The target is a BLUF domain-containing protein from Rhizobiales bacterium UBA3134.

Target sequence: MLSYILYLSRRRASTSNDDIAHMLVGAQSFNDRHALTGLLVCGRHWFLQHLEGHENNIEKAYQRILNSKLHDSLSILGSGLLLGREFATRSMAGLGSSKLDTAMAEIGLEPSGNTVMSTDRTKLVNVLAASRRILETAAGIDTSAPVIFID

Starting minibinder: DDDDDDDDDEESRKKLLKAIISLILLAIIKQLAKISGGATEEELEQYKEEMDEQYDIIKSIDPGPNSKLVRLAAELIKLVD

Computed backbone of the complex, before any changes:
Amino acid sequence: MLSYILYLSRRRASTSNDDIAHMLVGAQSFNDRHALTGLLVCGRHWFLQHLEGHENNIEKAYQRILNSKLHDSLSILGSGLLLGREFATRSMAGLGSSKLDTAMAEIGLEPSGNTVMSTDRTKLVNVLAASRRILETAAGIDTSAPVIFID
Amino acid sequence: DDDDDDDDDEESRKKLLKAIISLILLAIIKQLAKISGGATEEELEQYKEEMDEQYDIIKSIDPGPNSKLVRLAAELIKLVD
């Protein structure tokens, strides 16, 4: 069955943008082999990711994510079955900004490693999907490209 | 018209890409702030104003009639209203 996971995690202070770019090359290869699609957003201090694919392959990806040394304190914001893909191509490379990190800290939203958050999670998935469509339209950006940082 | 398309195109594309990514990050920030319940109305309005600034930049660079990019940007702003 087609399923998804949406998670937020704390980026370790030791994780550089080069570490993220290197990880994304391997993740792109894994996702291509397992027909996983989605978008990764990288803040200064956190990761937000939506992944979709067959539930067995989501589970394999989740184990890789849990074992990654680039982050900790993972919180699942949502998971479940999908009728169709929101992200029809490969995993998007990370988007980064210091503003995103500042906003998260200001509003007191910290990764905790356990909590399913409020009913507005469907809106967050819709925002991520719309963002992907804008990127695909704007610049002929190959959404399989490993990383885009604007700071 | 004898524009140097290579240099102007690359500079405009970089400016456009930066505005798009900024708009996307602001929309994600605003939606996360709404989910957390911790943002004030003033903070939510500030995100909206910054998103409108990025939207205006996008519209200035890709002003064609019924630009798909401008439509999608407007839809993104509406999603987080």

All structures here are computer models, and every effect on binding is predicted from them rather than measured.

## Trial 1: L25I

L25, in the binder's first helix, lies against target S97, L100 and I150. Carrying L25I, the binder is predicted to bind better than the starting design. I25 retains only S97, so the contacts do not explain the gain. This variant becomes the incumbent.

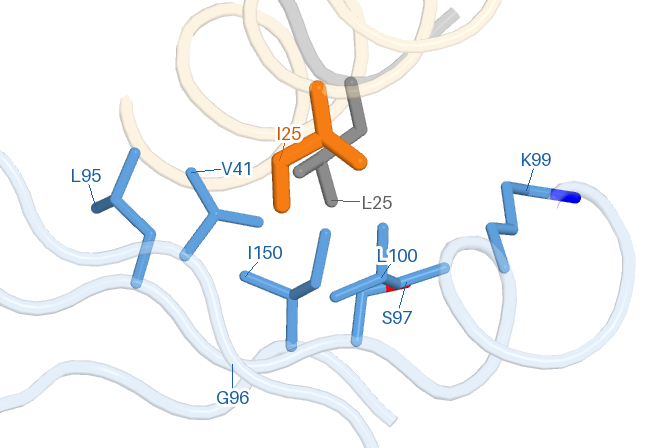
L25I near target S97, L100 and I150, with the old side chain gray, the new one orange and target residues blue. Dashes in these pictures mark polar contacts in a single prediction; the discussion ignores those that don't recur across predictions.

## Trial 2: R13D, I24R, E43Q

Binder R13 grazes target G140 and I141, I24 rests on target S131, I134 and L135, and E43 sits near the like-charged target E106. Versus the incumbent, this variant is predicted to be much the weaker binder. It cannot be placed confidently on the target. A charged arginine in the largely nonpolar site of I24 is a plausible cause, though no edit is isolated.

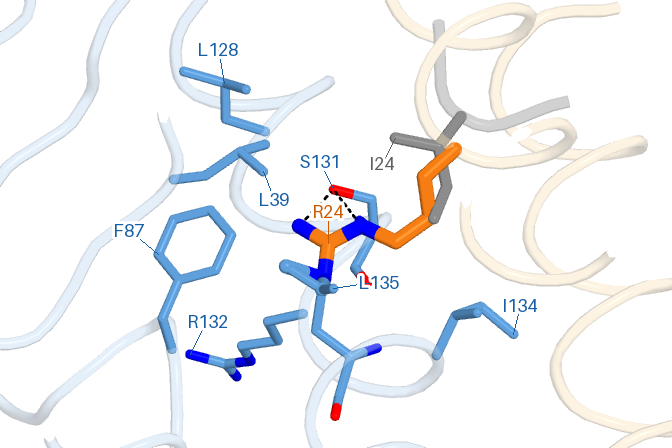
I24R near target L128, S131, I134 and L135.

## Trial 3: K18R, I25F, L76I

Binder K18 brushes target I150, I25 meets target S97, and L76, in the third helix, covers target V127 and I134. The variant's predicted engagement with the target fades sharply. R18 finds no stable partner, I76 trades V127 for A130, and F25 spreads across target V41, L95, G96, S97 and L100. Binder E50 loses its salt bridge to target K99. The ring may wedge the helix out of position, but the other edits could also be responsible.

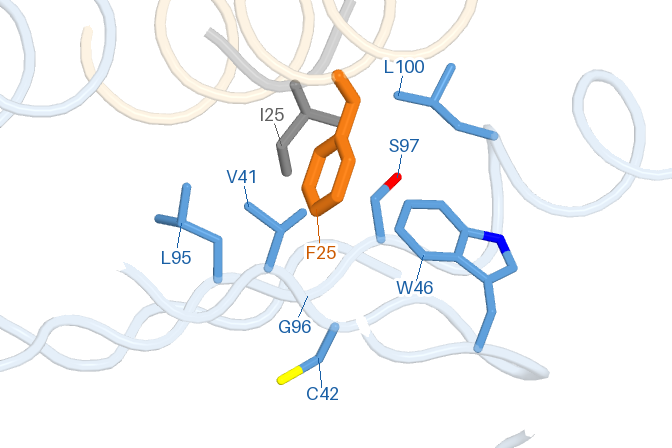
I25F near target V41, L95, G96, S97 and L100.

## Trial 4: L17F, I21E, I28L

Binder L17 touches target I141, I21 sits on target L95, I148 and I150, and I28 meets target L128. If we introduce these edits, we expect far looser binding. F17 shifts to A138 and L28 adds V41, while E21 leaves its nonpolar patch and only skims target G96 and S97. Charge at position 21 is a reasonable suspect, although it is not tested alone.

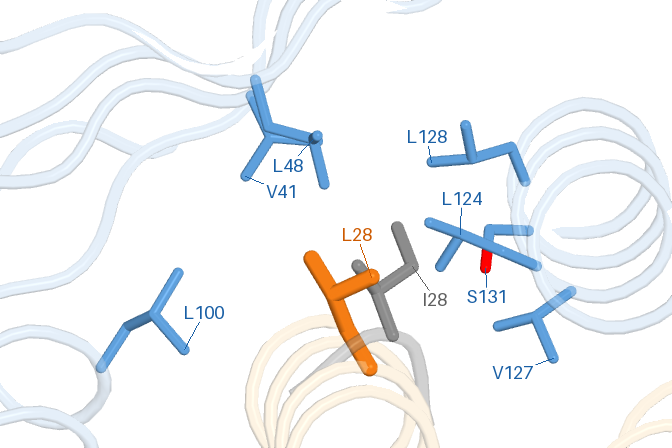
I28L near target V41, L100 and L128.

## Trial 5: I35M

Binder I35, late in the first helix, contacts target M117 and L124. Carrying I35M, the binder is predicted to bind like the incumbent. Methionine keeps these partners and adds target D120, so the site seems to accept either a branched or a flexible hydrophobic side chain. The edit is not kept.

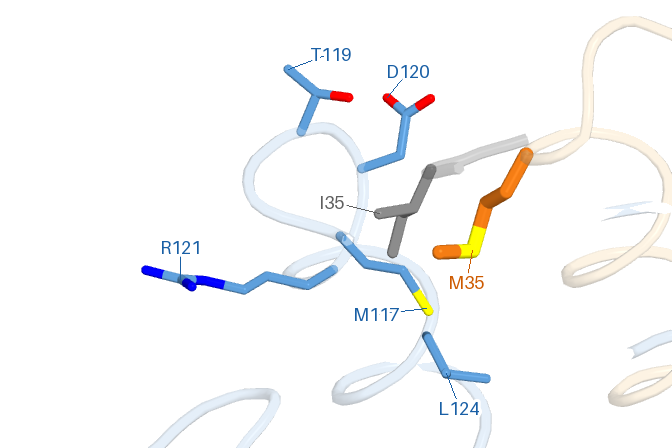
I35M near target M117, D120 and L124.

## Trial 6: R13K

Binder R13 lies at the fringe of the interface, just reaching target G140 and I141. Versus the incumbent, the R13K variant is predicted to be an equally good binder. Lysine preserves the charge but has no lasting target contact, suggesting that the arginine's light touch contributes little. R13 stays.

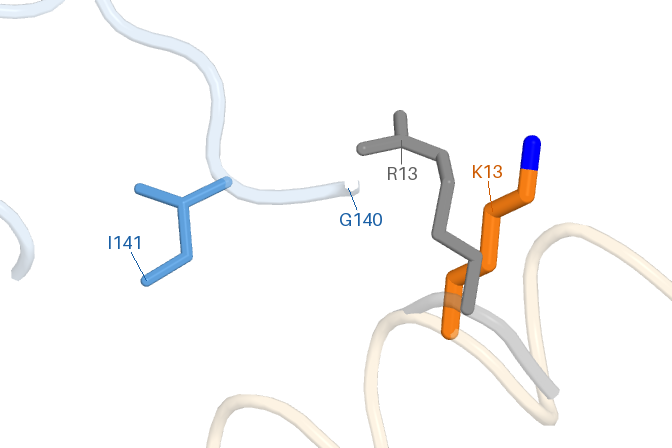
R13K near target G140 and I141.

## Trial 7: L72Q

Binder L72, in the third helix, leans on target I134 and T137. The L72Q variant's modelled engagement with the target remains steady. Glutamine still contacts I134 and hydrogen-bonds to T137, which may offset the loss of nonpolar surface. The incumbent is unchanged.

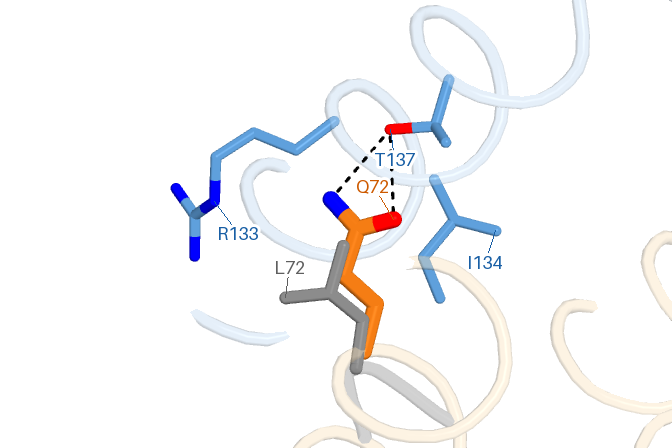
L72Q near target R133, I134 and T137.

## Trial 8: L69R

Binder L69 rests against target T137 and A138. If we introduce L69R, we expect comparable binding. Arginine gives up A138 but lies along T137, hydrogen-bonding to its side chain and backbone. Polar contact appears to substitute for packing without improving on it, and L69 stays.

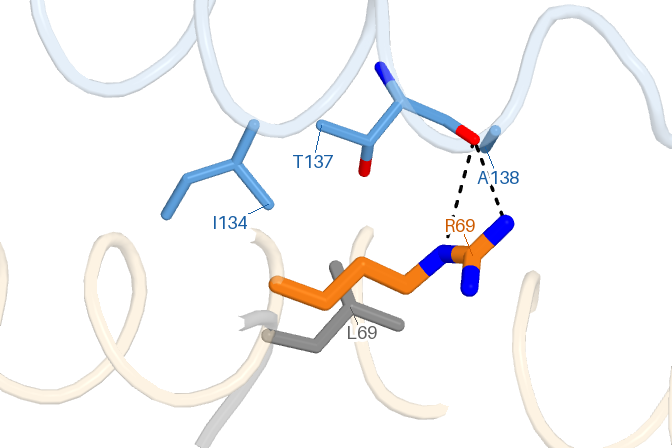
L69R near target T137 and A138.

## Trial 9: L17W, I21Q, I35M

Binder L17 contacts target I141, I21 covers target L95, I148 and I150, and I35 meets target M117 and L124. Carrying these edits, the binder is predicted to bind better than the incumbent, and the variant takes its place.

W17 leaves I141 and spans target L135, A138, T143 and I148, a mostly nonpolar surface suited to a broad ring. Q21 keeps the isoleucine's partners, while M35 lies among target I107, T119 and L124. Because I35M alone made little difference, the gain probably involves position 17, position 21 or the combination.

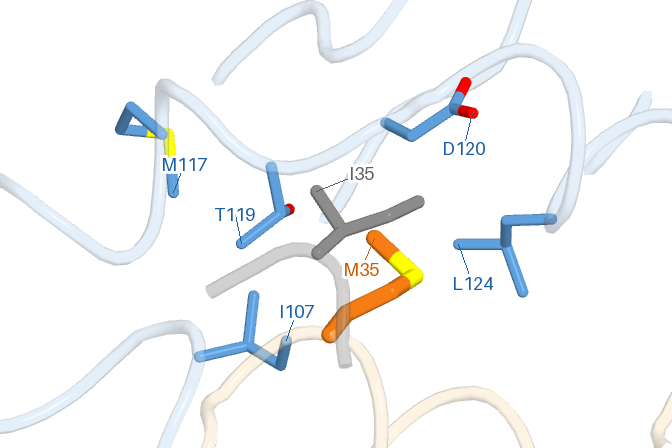
I35M near target I107, T119 and L124.

## Trial 10: E11A

Binder E11, early in the first helix, has no consistent target contact. Versus the incumbent, the E11A variant is predicted to bind equally well. Alanine also stays clear of the target, and although binder W17 shifts somewhat, the charge here appears dispensable. The edit is set aside.

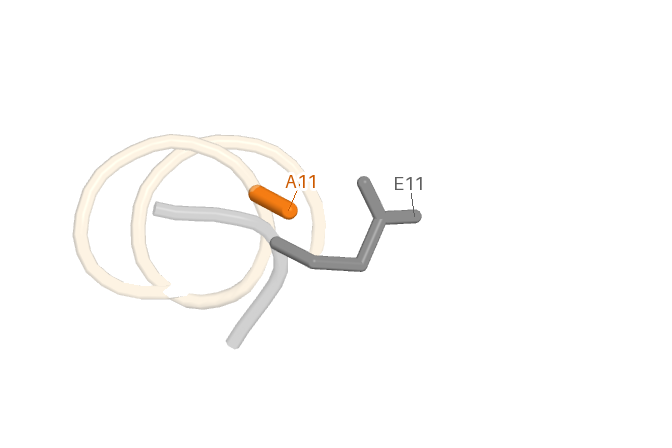
E11A, with no target residue close enough to be drawn.

## Trial 11: R13K, I24A, E43Q

Binder R13 now grazes target D142, I24 contacts target L95, S131, I134 and L135, and E43 has no stable partner. The variant's predicted engagement with the target fades. K13 forms a salt bridge with D142 and Q43 brushes target E106, but A24 retains only S131. Lost hydrophobic packing may contribute, though the result belongs to the edits together.

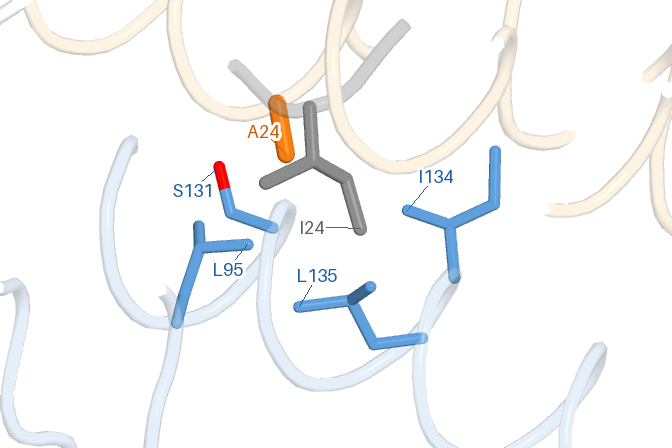
I24A near target L95, S131, I134 and L135.

## Trial 12: G38L

Binder G38, in the loop after the first helix, just reaches target E106. If we introduce G38L, we expect looser binding. Leucine finds no lasting partner, and binder I28 and L32 lose target L100 and A103, respectively. Replacing a flexible glycine may disturb the neighboring helix in this sequence.

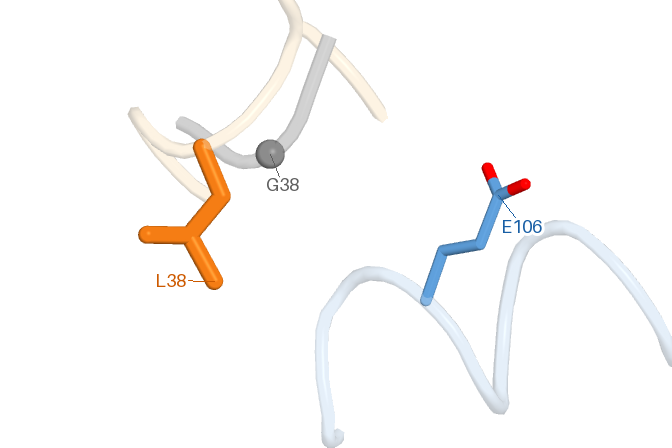
G38L near target E106.

## Trial 13: I20V

Binder I20 skirts target I134, L135, A138 and I141. Carrying I20V, the binder is predicted to match the incumbent. Valine settles against A138, and the missing carbon apparently matters little at such a lightly engaged position. I20 stays.

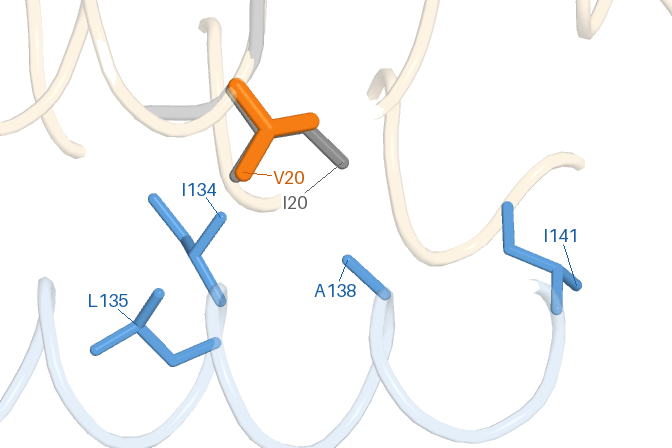
I20V near target I134, L135, A138 and I141.

## Trial 14: Q21Y

Binder Q21 lies on target L95, I148 and I150. Versus the incumbent, the Q21Y variant is predicted to be a far weaker binder. Tyrosine adds target L135, but binder W17, I25 and I28 lose target I148, L100 and V41, respectively. A site that accommodates isoleucine or glutamine may be too cramped for a ring beside W17.

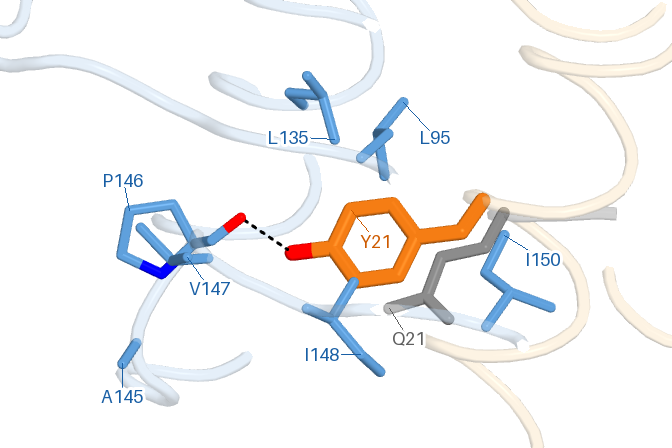
Q21Y near target L95, L135, I148 and I150.

## Trial 15: I24A, G38L, E43Q

Binder I24 sits on target L95, S131, I134 and L135, G38 grazes target E106, and E43 lacks a stable partner. The variant's modelled engagement with the target remains steady, and the incumbent stays.

A24 again keeps only S131, but binder I20 settles onto target L135 and A138, L38 now finds target L109, and Q43 skims target E106 and I107. These contacts may compensate for the smaller side chain. Comparison with trials 11 and 12 suggests that the effects of these edits depend on their company.

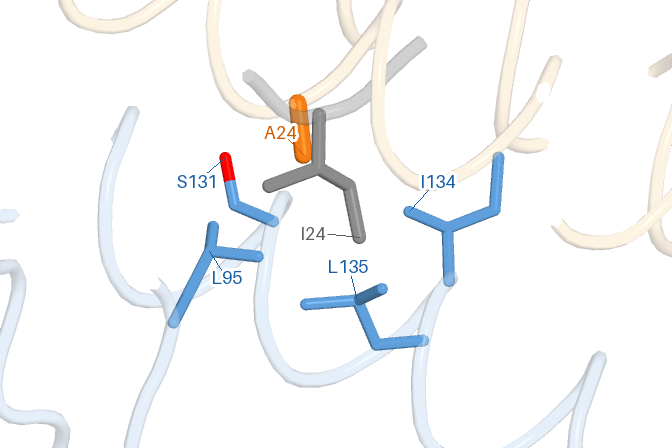
I24A near target L95, S131, I134 and L135.

## Trial 16: L69Y

In the incumbent, binder L69 touches target T137. If we introduce L69Y, we expect much looser binding. Tyrosine contacts T137 and target A138 and hydrogen-bonds to the T137 backbone, while binder I28 loses target L100. These changes hardly explain so large a drop. Since arginine was tolerated earlier, the rigid ring may be the difficulty.

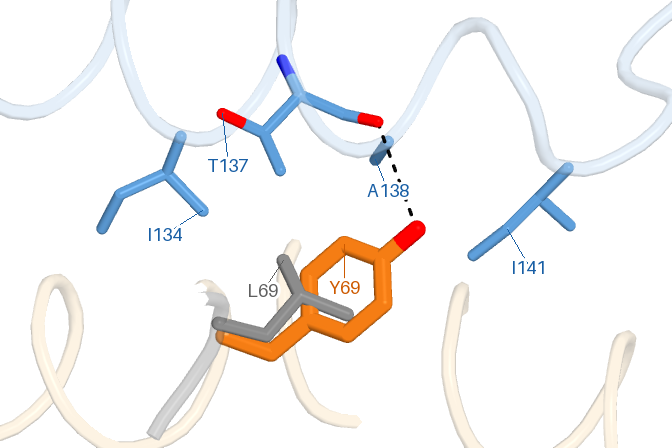
L69Y near target T137 and A138.

## Trial 17: L16E

Binder L16, in the first helix, makes no sustained target contact. Carrying L16E, the binder is predicted to bind far worse than the incumbent. Glutamate makes none either, yet binder W17 loses target T143, and I25 and I28 lose target L100. The effect is presumably indirect, perhaps because leucine supports the binder's own fold.

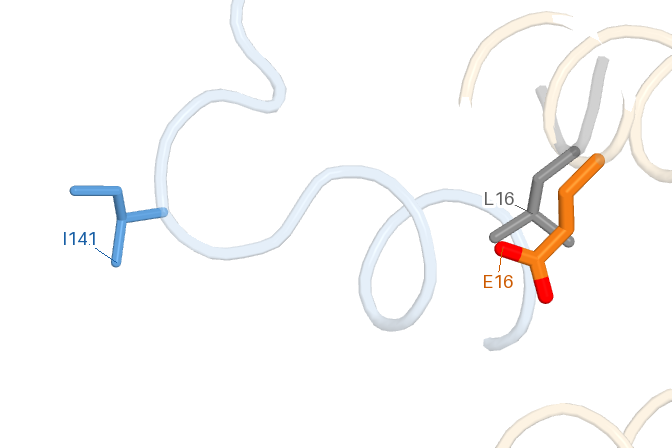
L16E near target I141.

## Trial 18: R13W

Binder R13 lightly touches target D142. Versus the incumbent, the R13W variant is predicted to be the weaker binder. W13 rests on target I141, while binder W17 gains target A139 but loses L135 and T143. A similar shift was harmless in trial 10, so the cause is uncertain. The added bulk or the lost positive charge near D142 may matter.

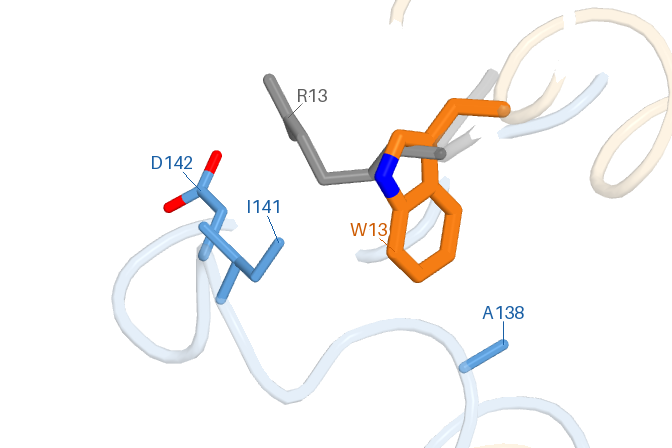
R13W near target A138, I141 and D142.

## What the target favors

The best design is the trial 9 variant, which carries L17W, I21Q, L25I and I35M and is predicted to bind far better than the starting design.

Final sequence: DDDDDDDDDEESRKKLWKAIQSLIILAIIKQLAKMSGGATEEELEQYKEEMDEQYDIIKSIDPGPNSKLVRLAAELIKLVD

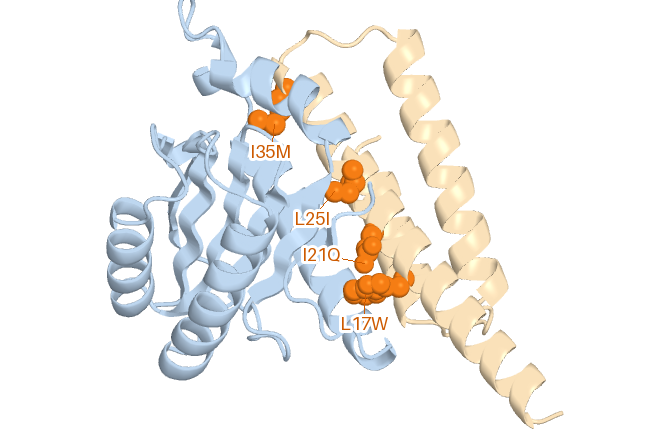
The final complex, with the target pale blue, the binder pale orange and side chains that differ from the start shown as orange spheres.

The predictions favor a largely hydrophobic face on the binder's first helix. At one end, W17 covers target L135, A138, T143 and I148, with the slender, uncharged Q21 on target L95, I148 and I150. In the middle, aliphatic side chains fit: I24 against target I134 and L135, I25 against target S97 and L100, and I28 against target V41, L100 and L128. Isoleucine is preferred to leucine at 25. At the far end, L32 and M35 meet target I107 and L124, and S36 hydrogen-bonds to target E106.

The binder's third helix supplies L69, L72, L76 and L79 along the target helix running from N126 to T137. Near T137, flexible polar side chains at 69 or 72 are tolerated without predicted gain.

The predictions argue against tyrosine at binder 21 or 69, tryptophan at 13, glutamate at 16 and G38L on its own. Charge at 21 or 24 and phenylalanine at 25 are also suspect, though seen only alongside other edits. Overall, they favor side chains that fit without displacing their neighbors over those that simply touch more of the target.